Substitutions in a nanobody designed against a phage immunity repressor

Target, an immunity repressor from an unclassified Caudoviricetes phage (possibly a single domain of it): MRNDLRTRYRAWISDAARALLEKRRADVLAMLTSCGVDPTDVPLWPEIWRDEEGVHIDRFMRTEDGRIRRDDFGFMVEESVIQPTVIPDWIAYG

Starting nanobody, numbered sequentially along the chain rather than by an antibody scheme: QVQLQESGGGLVQAGGSLRLSCAASGNIFRIYAMGWYRQAPGKEREFVAGIGRRGRTNYADSVKGRFTISRDNAKNTVYLQMNSLKPEDTAVYYCAVIFPLGLRDPIFAAYWGQGTQVTVSS

The two are predicted to dock like this:
């Protein structure tokens, strides 16, 4: 007999919501490509918003020798402003 | 596995204050946004406040200026300070882990807490 209580209370996102999130990741990739930003400099789930200065996006912080900086909790990121020519319409103004 | 533990709910008179806490286990605190949602009887669960991993905050219009979300990364804990409470704020409040590319819609919450009841008497 399956343990339905444990299965029912797992907080995994639905297939439809996952599919939409994957589409949004593809939109972000196209945006980064439009302004020459290397996607490996951007975390998997970046915070993104836009204003009159451009698009603000998380990018990995790096040491002088090019490695991604770490703290006790993992890779460190900082806010960067980019100037893409393709901006998905779901990116909120901030 | 991720577990979210909420605390701080209770009964309070209109105009009063409460502070909710949500402790998160696991490695997810650093990758995702965190948020608070609420559900009143007979209504759909609605967004209250969100906070990104770098601290950028976002509020529903109905709570702006009265509620403050904050996070303590060292403790993997998110707080919701609720001031100037109104009877309309009565609901079960849920903590959630949210994908940063998601919007305020609850369908983008990856993990939910058990909920904590907040009751505001007039």

The site combined a helical face of the target, including Ala17, Leu20, Leu21 and Arg24, with neighbouring loops and strands. The nanobody's CDR3 lay against the helix and the target's Trp45, CDR2 met the strands around Glu47 and Asp58, and CDR1 reached the Phe73 loop. All structures and binding effects here were computed, not measured. Each variant was built on and compared with the incumbent, the best design up to that point, and substitutions always refer to the nanobody.

Tyr32Leu, in CDR1, raised predicted affinity. The tyrosine had only grazed the target's Trp45, whereas leucine packed against it, and the nanobody's Ile31 and Phe99 gained contacts with target Leu5 and Trp12. Although Leu101 in CDR3 lost some packing, the smaller side chain probably let the loops settle better overall. This variant became the incumbent.

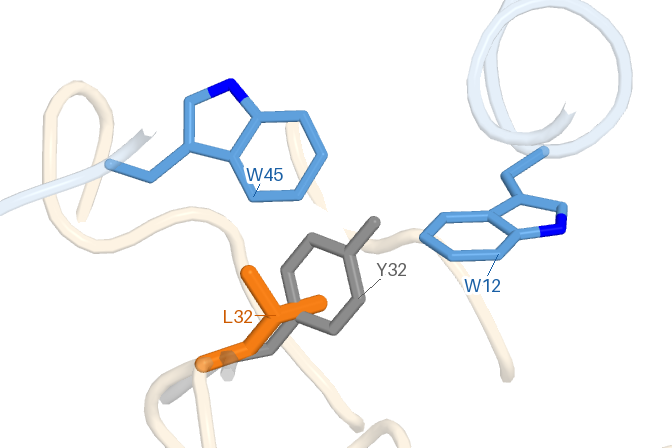
Tyr32Leu beside target Trp12 and Trp45, with the old side chain in gray, the new one in orange and target residues in blue. The close-ups each come from a single predicted structure, whose polar contacts are dashed; a bond that most other predictions lack is treated as absent in the text.

With Phe108Leu, in CDR3, the modelled interaction got stronger. Leucine kept the packing on target Ala17 and Leu20 and gave up Leu21, while the nanobody's Asp105 formed a salt bridge with target Arg24. Trimming the ring may have let the loop sit more comfortably on the helix. Leu108 was carried forward alongside Leu32.

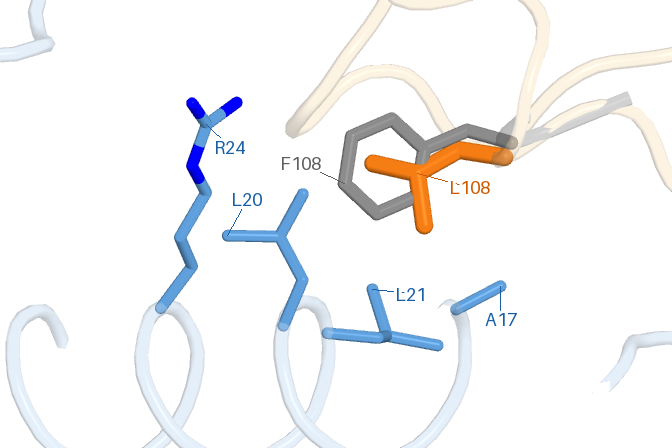
Phe108Leu with target Ala17, Leu20, Leu21 and Arg24.

Ile31Asp, in CDR1, was expected to be a much weaker binder. Isoleucine had packed on target Leu5; aspartate lost that contact and merely brushed Trp45. A carboxylate is costly to strip of water and probably suited this hydrophobic patch poorly.

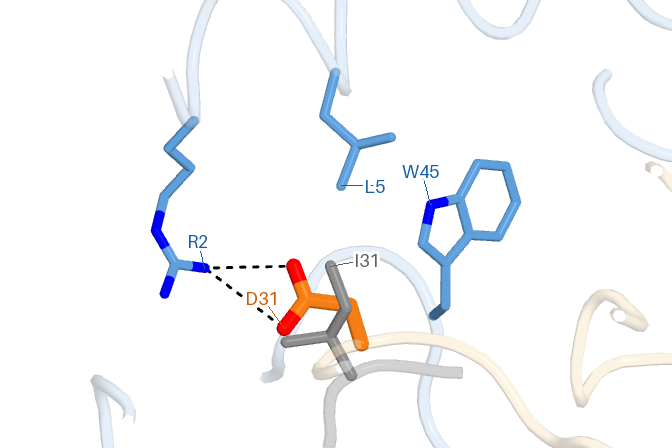
Ile31Asp with target Arg2, Leu5 and Trp45.

Asp105Gln and Ala110Met, made together in CDR3, ranked worse. Glutamine traded the salt bridge with target Arg24 for packing on Leu20. Methionine lay on target Trp12 as alanine had, but the nanobody's Tyr111 lost its hydrogen bond to that tryptophan. Either lost polar contact could have contributed.

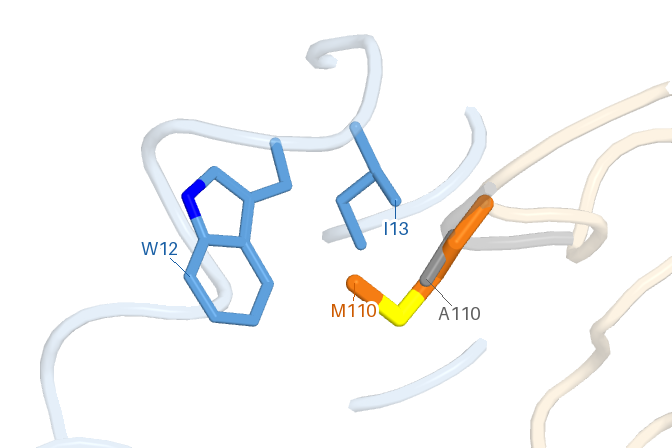
Ala110Met with target Trp12 and Ile13.

Predicted affinity fell sharply when Arg56Tyr in CDR2 was combined with Leu101Trp in CDR3. Tyrosine kept the arginine's packing on target Glu47 and Trp49. Leu101 had occupied a pocket formed by target Leu21, Arg24, Arg25, Pro46, Ile48 and Trp90; tryptophan lost Leu21 but added Val28, Trp45 and a hydrogen bond to the Pro46 backbone. Meanwhile, the nanobody's Arg53 and Arg54 came off target Val77. The indole may have pushed the nanobody out of position, though the two substitutions were not separated.

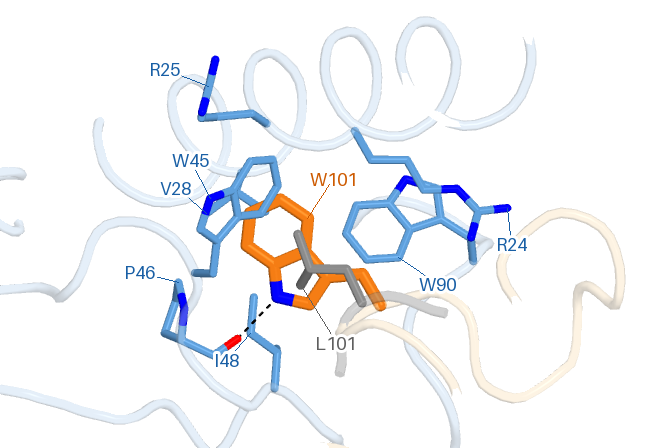
Leu101Trp with target Arg24, Arg25, Val28, Trp45, Pro46, Ile48 and Trp90.

Arg30Asn in CDR1 with Pro100Arg in CDR3 made binding far less likely, by the model. Asparagine lost the salt bridge to target Asp71, but stayed on Phe73 and hydrogen-bonded to its backbone. Proline had packed along target Trp45, Pro46 and Glu47, and arginine let go of Trp45. Losing proline's rigidity plausibly hurt CDR3, but the effect belonged to the pair.

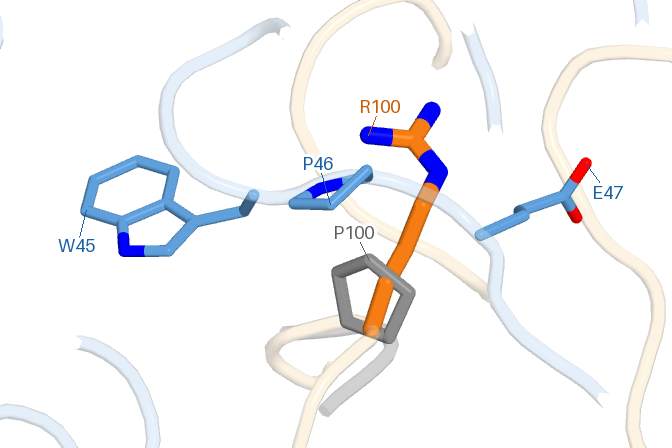
Pro100Arg with target Trp45, Pro46 and Glu47.

Gly52Tyr, in CDR2, left predicted affinity about the same. The ring packed on target Glu47, which glycine had scarcely reached. In exchange, the nanobody's Arg53 lost its contacts with target Phe75 and Val77, and Arg54 its salt bridge with Glu79. Gain and loss seemingly cancelled, and the incumbent stood.

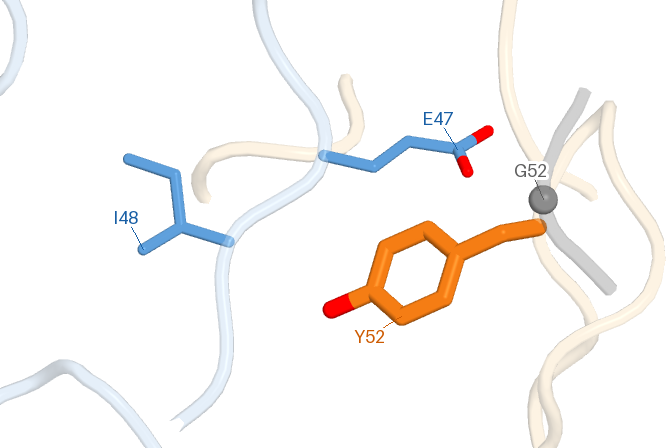
Gly52Tyr with target Glu47 and Ile48.

Pro100Phe ranked far worse. The phenyl ring kept target Trp45 and Pro46 but left Glu47 for Leu21 and Arg24, and the whole pose shifted. The nanobody's Leu101 lost target Leu21, and its Arg54 lost Val77 and Glu78. As with arginine, a large side chain seemed a poor replacement for a compact residue that constrains the backbone.

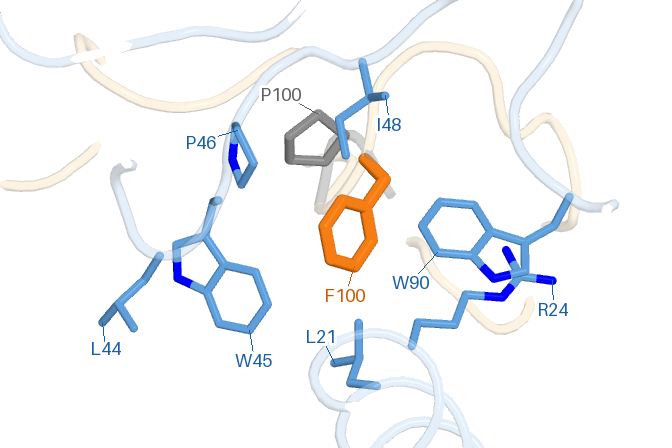
Pro100Phe with target Leu21, Arg24, Trp45, Pro46 and Trp90.

The modelled interaction became much weaker with Leu108Gly. Leucine had covered target Ala17 and Leu20, while glycine hardly met Leu20. The nanobody's Asp105 and Ile107 picked up helix contacts, but CDR2 lost its hold on target Phe75 and Val77. Removing the side chain probably both uncovered a hydrophobic patch and loosened the loop.

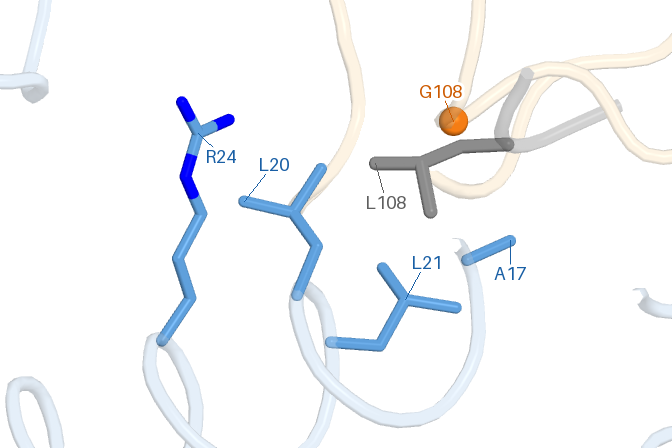
Leu108Gly with target Ala17, Leu20, Leu21 and Arg24.

Leu108Asn also lowered predicted affinity steeply. Asparagine hydrogen-bonded to target Arg24 instead of packing on Ala17 and Leu20, and the nanobody's Leu101 lost target Leu21 and Arg25. Since asparagine is close to leucine in size, the result suggested that this position needed nonpolar character as well as volume.

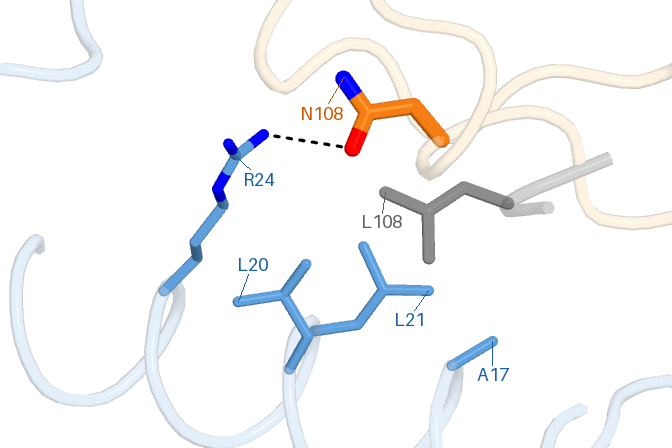
Leu108Asn with target Ala17, Leu20, Leu21 and Arg24.

The Ile107Tyr variant, altered in CDR3, was expected to be a weaker binder. Tyrosine kept isoleucine's contact with target Ala17 and added Leu20, but the nanobody's Pro100 and Leu101 both lost target Pro46. Extra bulk on the helix may have pulled the other end of the loop away.

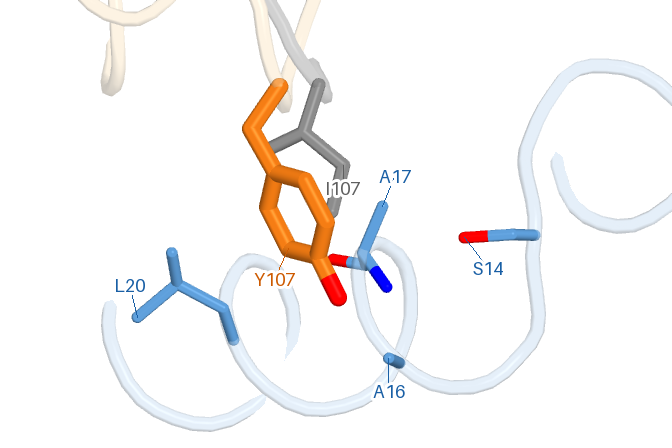
Ile107Tyr with target Ser14, Ala16, Ala17 and Leu20.

By the model, Leu101Tyr was far less likely to bind. Tyrosine retained leucine's pocket contacts, added target Val28 and Trp45, and hydrogen-bonded to the Leu44 backbone, while the nanobody's Pro100 lost target Pro46. These contacts did not explain so large a drop. Together with the tryptophan variant, it hinted that the pocket accepted an aromatic ring only with strain.

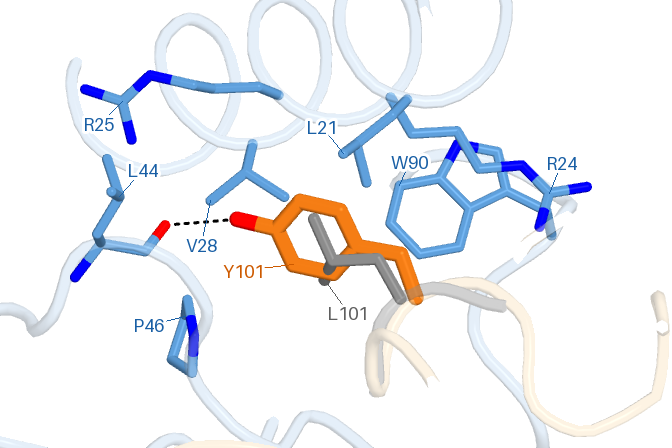
Leu101Tyr with target Leu21, Arg24, Arg25, Val28, Leu44, Pro46 and Trp90.

Phe99Leu, in CDR3, caused a large fall in predicted affinity. Phenylalanine had spanned target Tyr9, Trp12, Ile13, Leu21 and Trp45, and leucine kept only Trp12. The nanobody's Leu32 moved from target Trp45 to Tyr9, and Arg53 left Phe75 and Val77 for Glu47 and Asp58. These new contacts apparently did not make up for the lost packing.

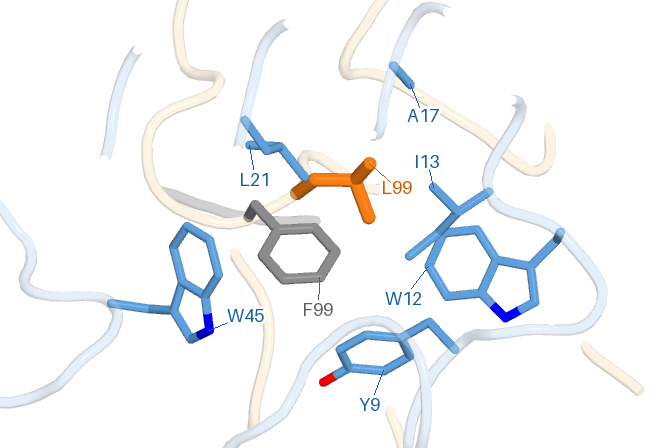
Phe99Leu with target Tyr9, Trp12, Ile13, Leu21 and Trp45.

Combining Ile31Ser with Leu108Phe weakened the modelled interaction. Serine retained little of isoleucine's contact with target Leu5. The restored phenylalanine regained target Leu21, but the nanobody's Leu101 lost that residue and Asp105 lost its salt bridge with target Arg24. This mirrored the earlier Phe108Leu result, so the ring probably explained at least part of the decline.

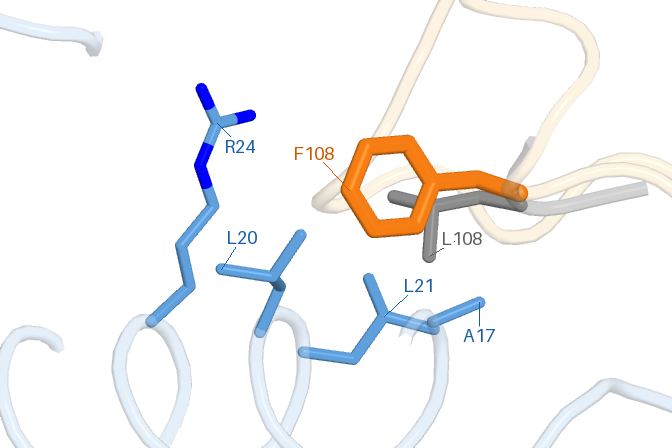
Leu108Phe with target Ala17, Leu20, Leu21 and Arg24.

Leu101Ile ranked worse. Isoleucine kept the backbone hydrogen bond to target Arg24 and most of the pocket, exchanging Ile48 for Trp45. With volume and hydrophobicity essentially unchanged, shape was the likely cause, since isoleucine branches closer to the backbone.

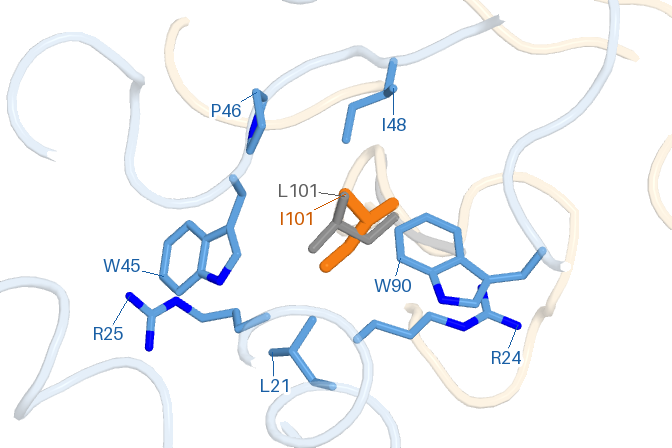
Leu101Ile with target Leu21, Arg24, Arg25, Trp45, Pro46, Ile48 and Trp90.

For Arg30Thr together with Phe99Thr, predicted affinity rose. Thr30 gave up the salt bridge to target Asp71 but still packed on Phe73. Thr99 lost target Trp12, Ile13 and Trp45, yet kept Tyr9 and Leu21, which Leu99 had not, and made a backbone hydrogen bond to Tyr9. The nanobody's Leu108 made another to Tyr9, and Leu32 gained target Leu5 and Tyr9, although Pro100 and Leu101 shed some packing. A small residue at 99 may have let the loops close around the tyrosine, but neither substitution was tested alone. Both passed into the new incumbent.

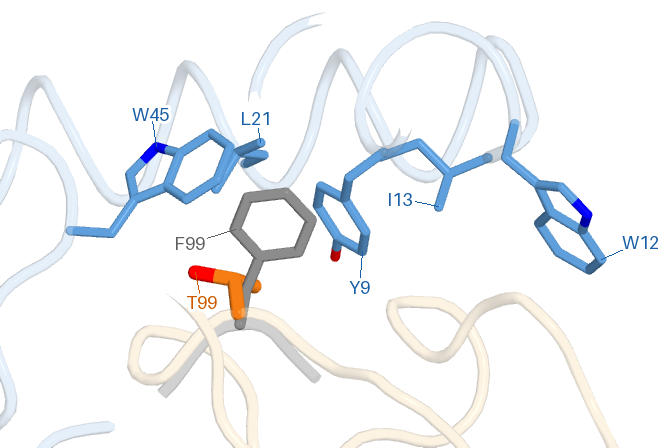
Phe99Thr with target Tyr9, Trp12, Ile13, Leu21 and Trp45.

Arg53Lys, in CDR2, made no appreciable difference to the modelled interaction. Lysine preserved the hydrogen bonds with target Glu47 and Phe75 and lost only the packing on Val77, which seemed dispensable here. The incumbent kept its arginine.

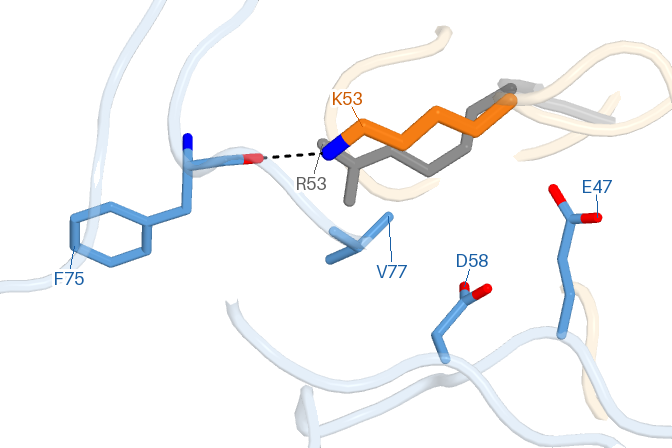
Arg53Lys with target Glu47, Asp58, Phe75 and Val77.

The best design overall carried Arg30Thr, Tyr32Leu, Phe99Thr and Phe108Leu. It ranked far better than the starting nanobody, and its interface was predicted with confidence.

Final nanobody: QVQLQESGGGLVQAGGSLRLSCAASGNIFTILAMGWYRQAPGKEREFVAGIGRRGRTNYADSVKGRFTISRDNAKNTVYLQMNSLKPEDTAVYYCAVITPLGLRDPILAAYWGQGTQVTVSS

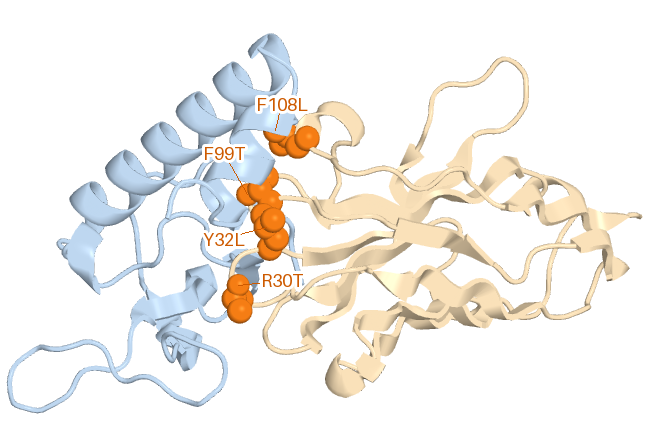
The final complex, with the target in pale blue, the nanobody in pale orange and side chains that differ from the start as orange spheres.

The predictions favored a binder anchored by a closely fitting, largely aliphatic CDR3. They preferred leucine at 101, in the pocket between target Arg24 and Trp90, and proline at 100 against Trp45. On the target's Ala17 and Leu20, isoleucine at 107 and leucine at 108 did best, with Asp105 nearby paired with Arg24. Around target Leu5, Tyr9 and Trp45, they favored hydrophobic Ile31 and Leu32, along with threonine at 99, at least when accompanied by Thr30. In the final model, the nanobody's Ala110, Tyr111 and Trp112 covered target Trp12, while Arg54 in CDR2 engaged the acidic Glu47, Asp58 and Glu79; position 53 tolerated either arginine or lysine.

The models argued against aromatic rings at 100, 101, 107 and 108, polar residues at 31 and 108, glycine at 108, leucine at 99 and even isoleucine at 101. Larger side chains often touched more of this target yet ranked worse, so the predictions favored residues that fit their own patch while leaving their neighbours well seated.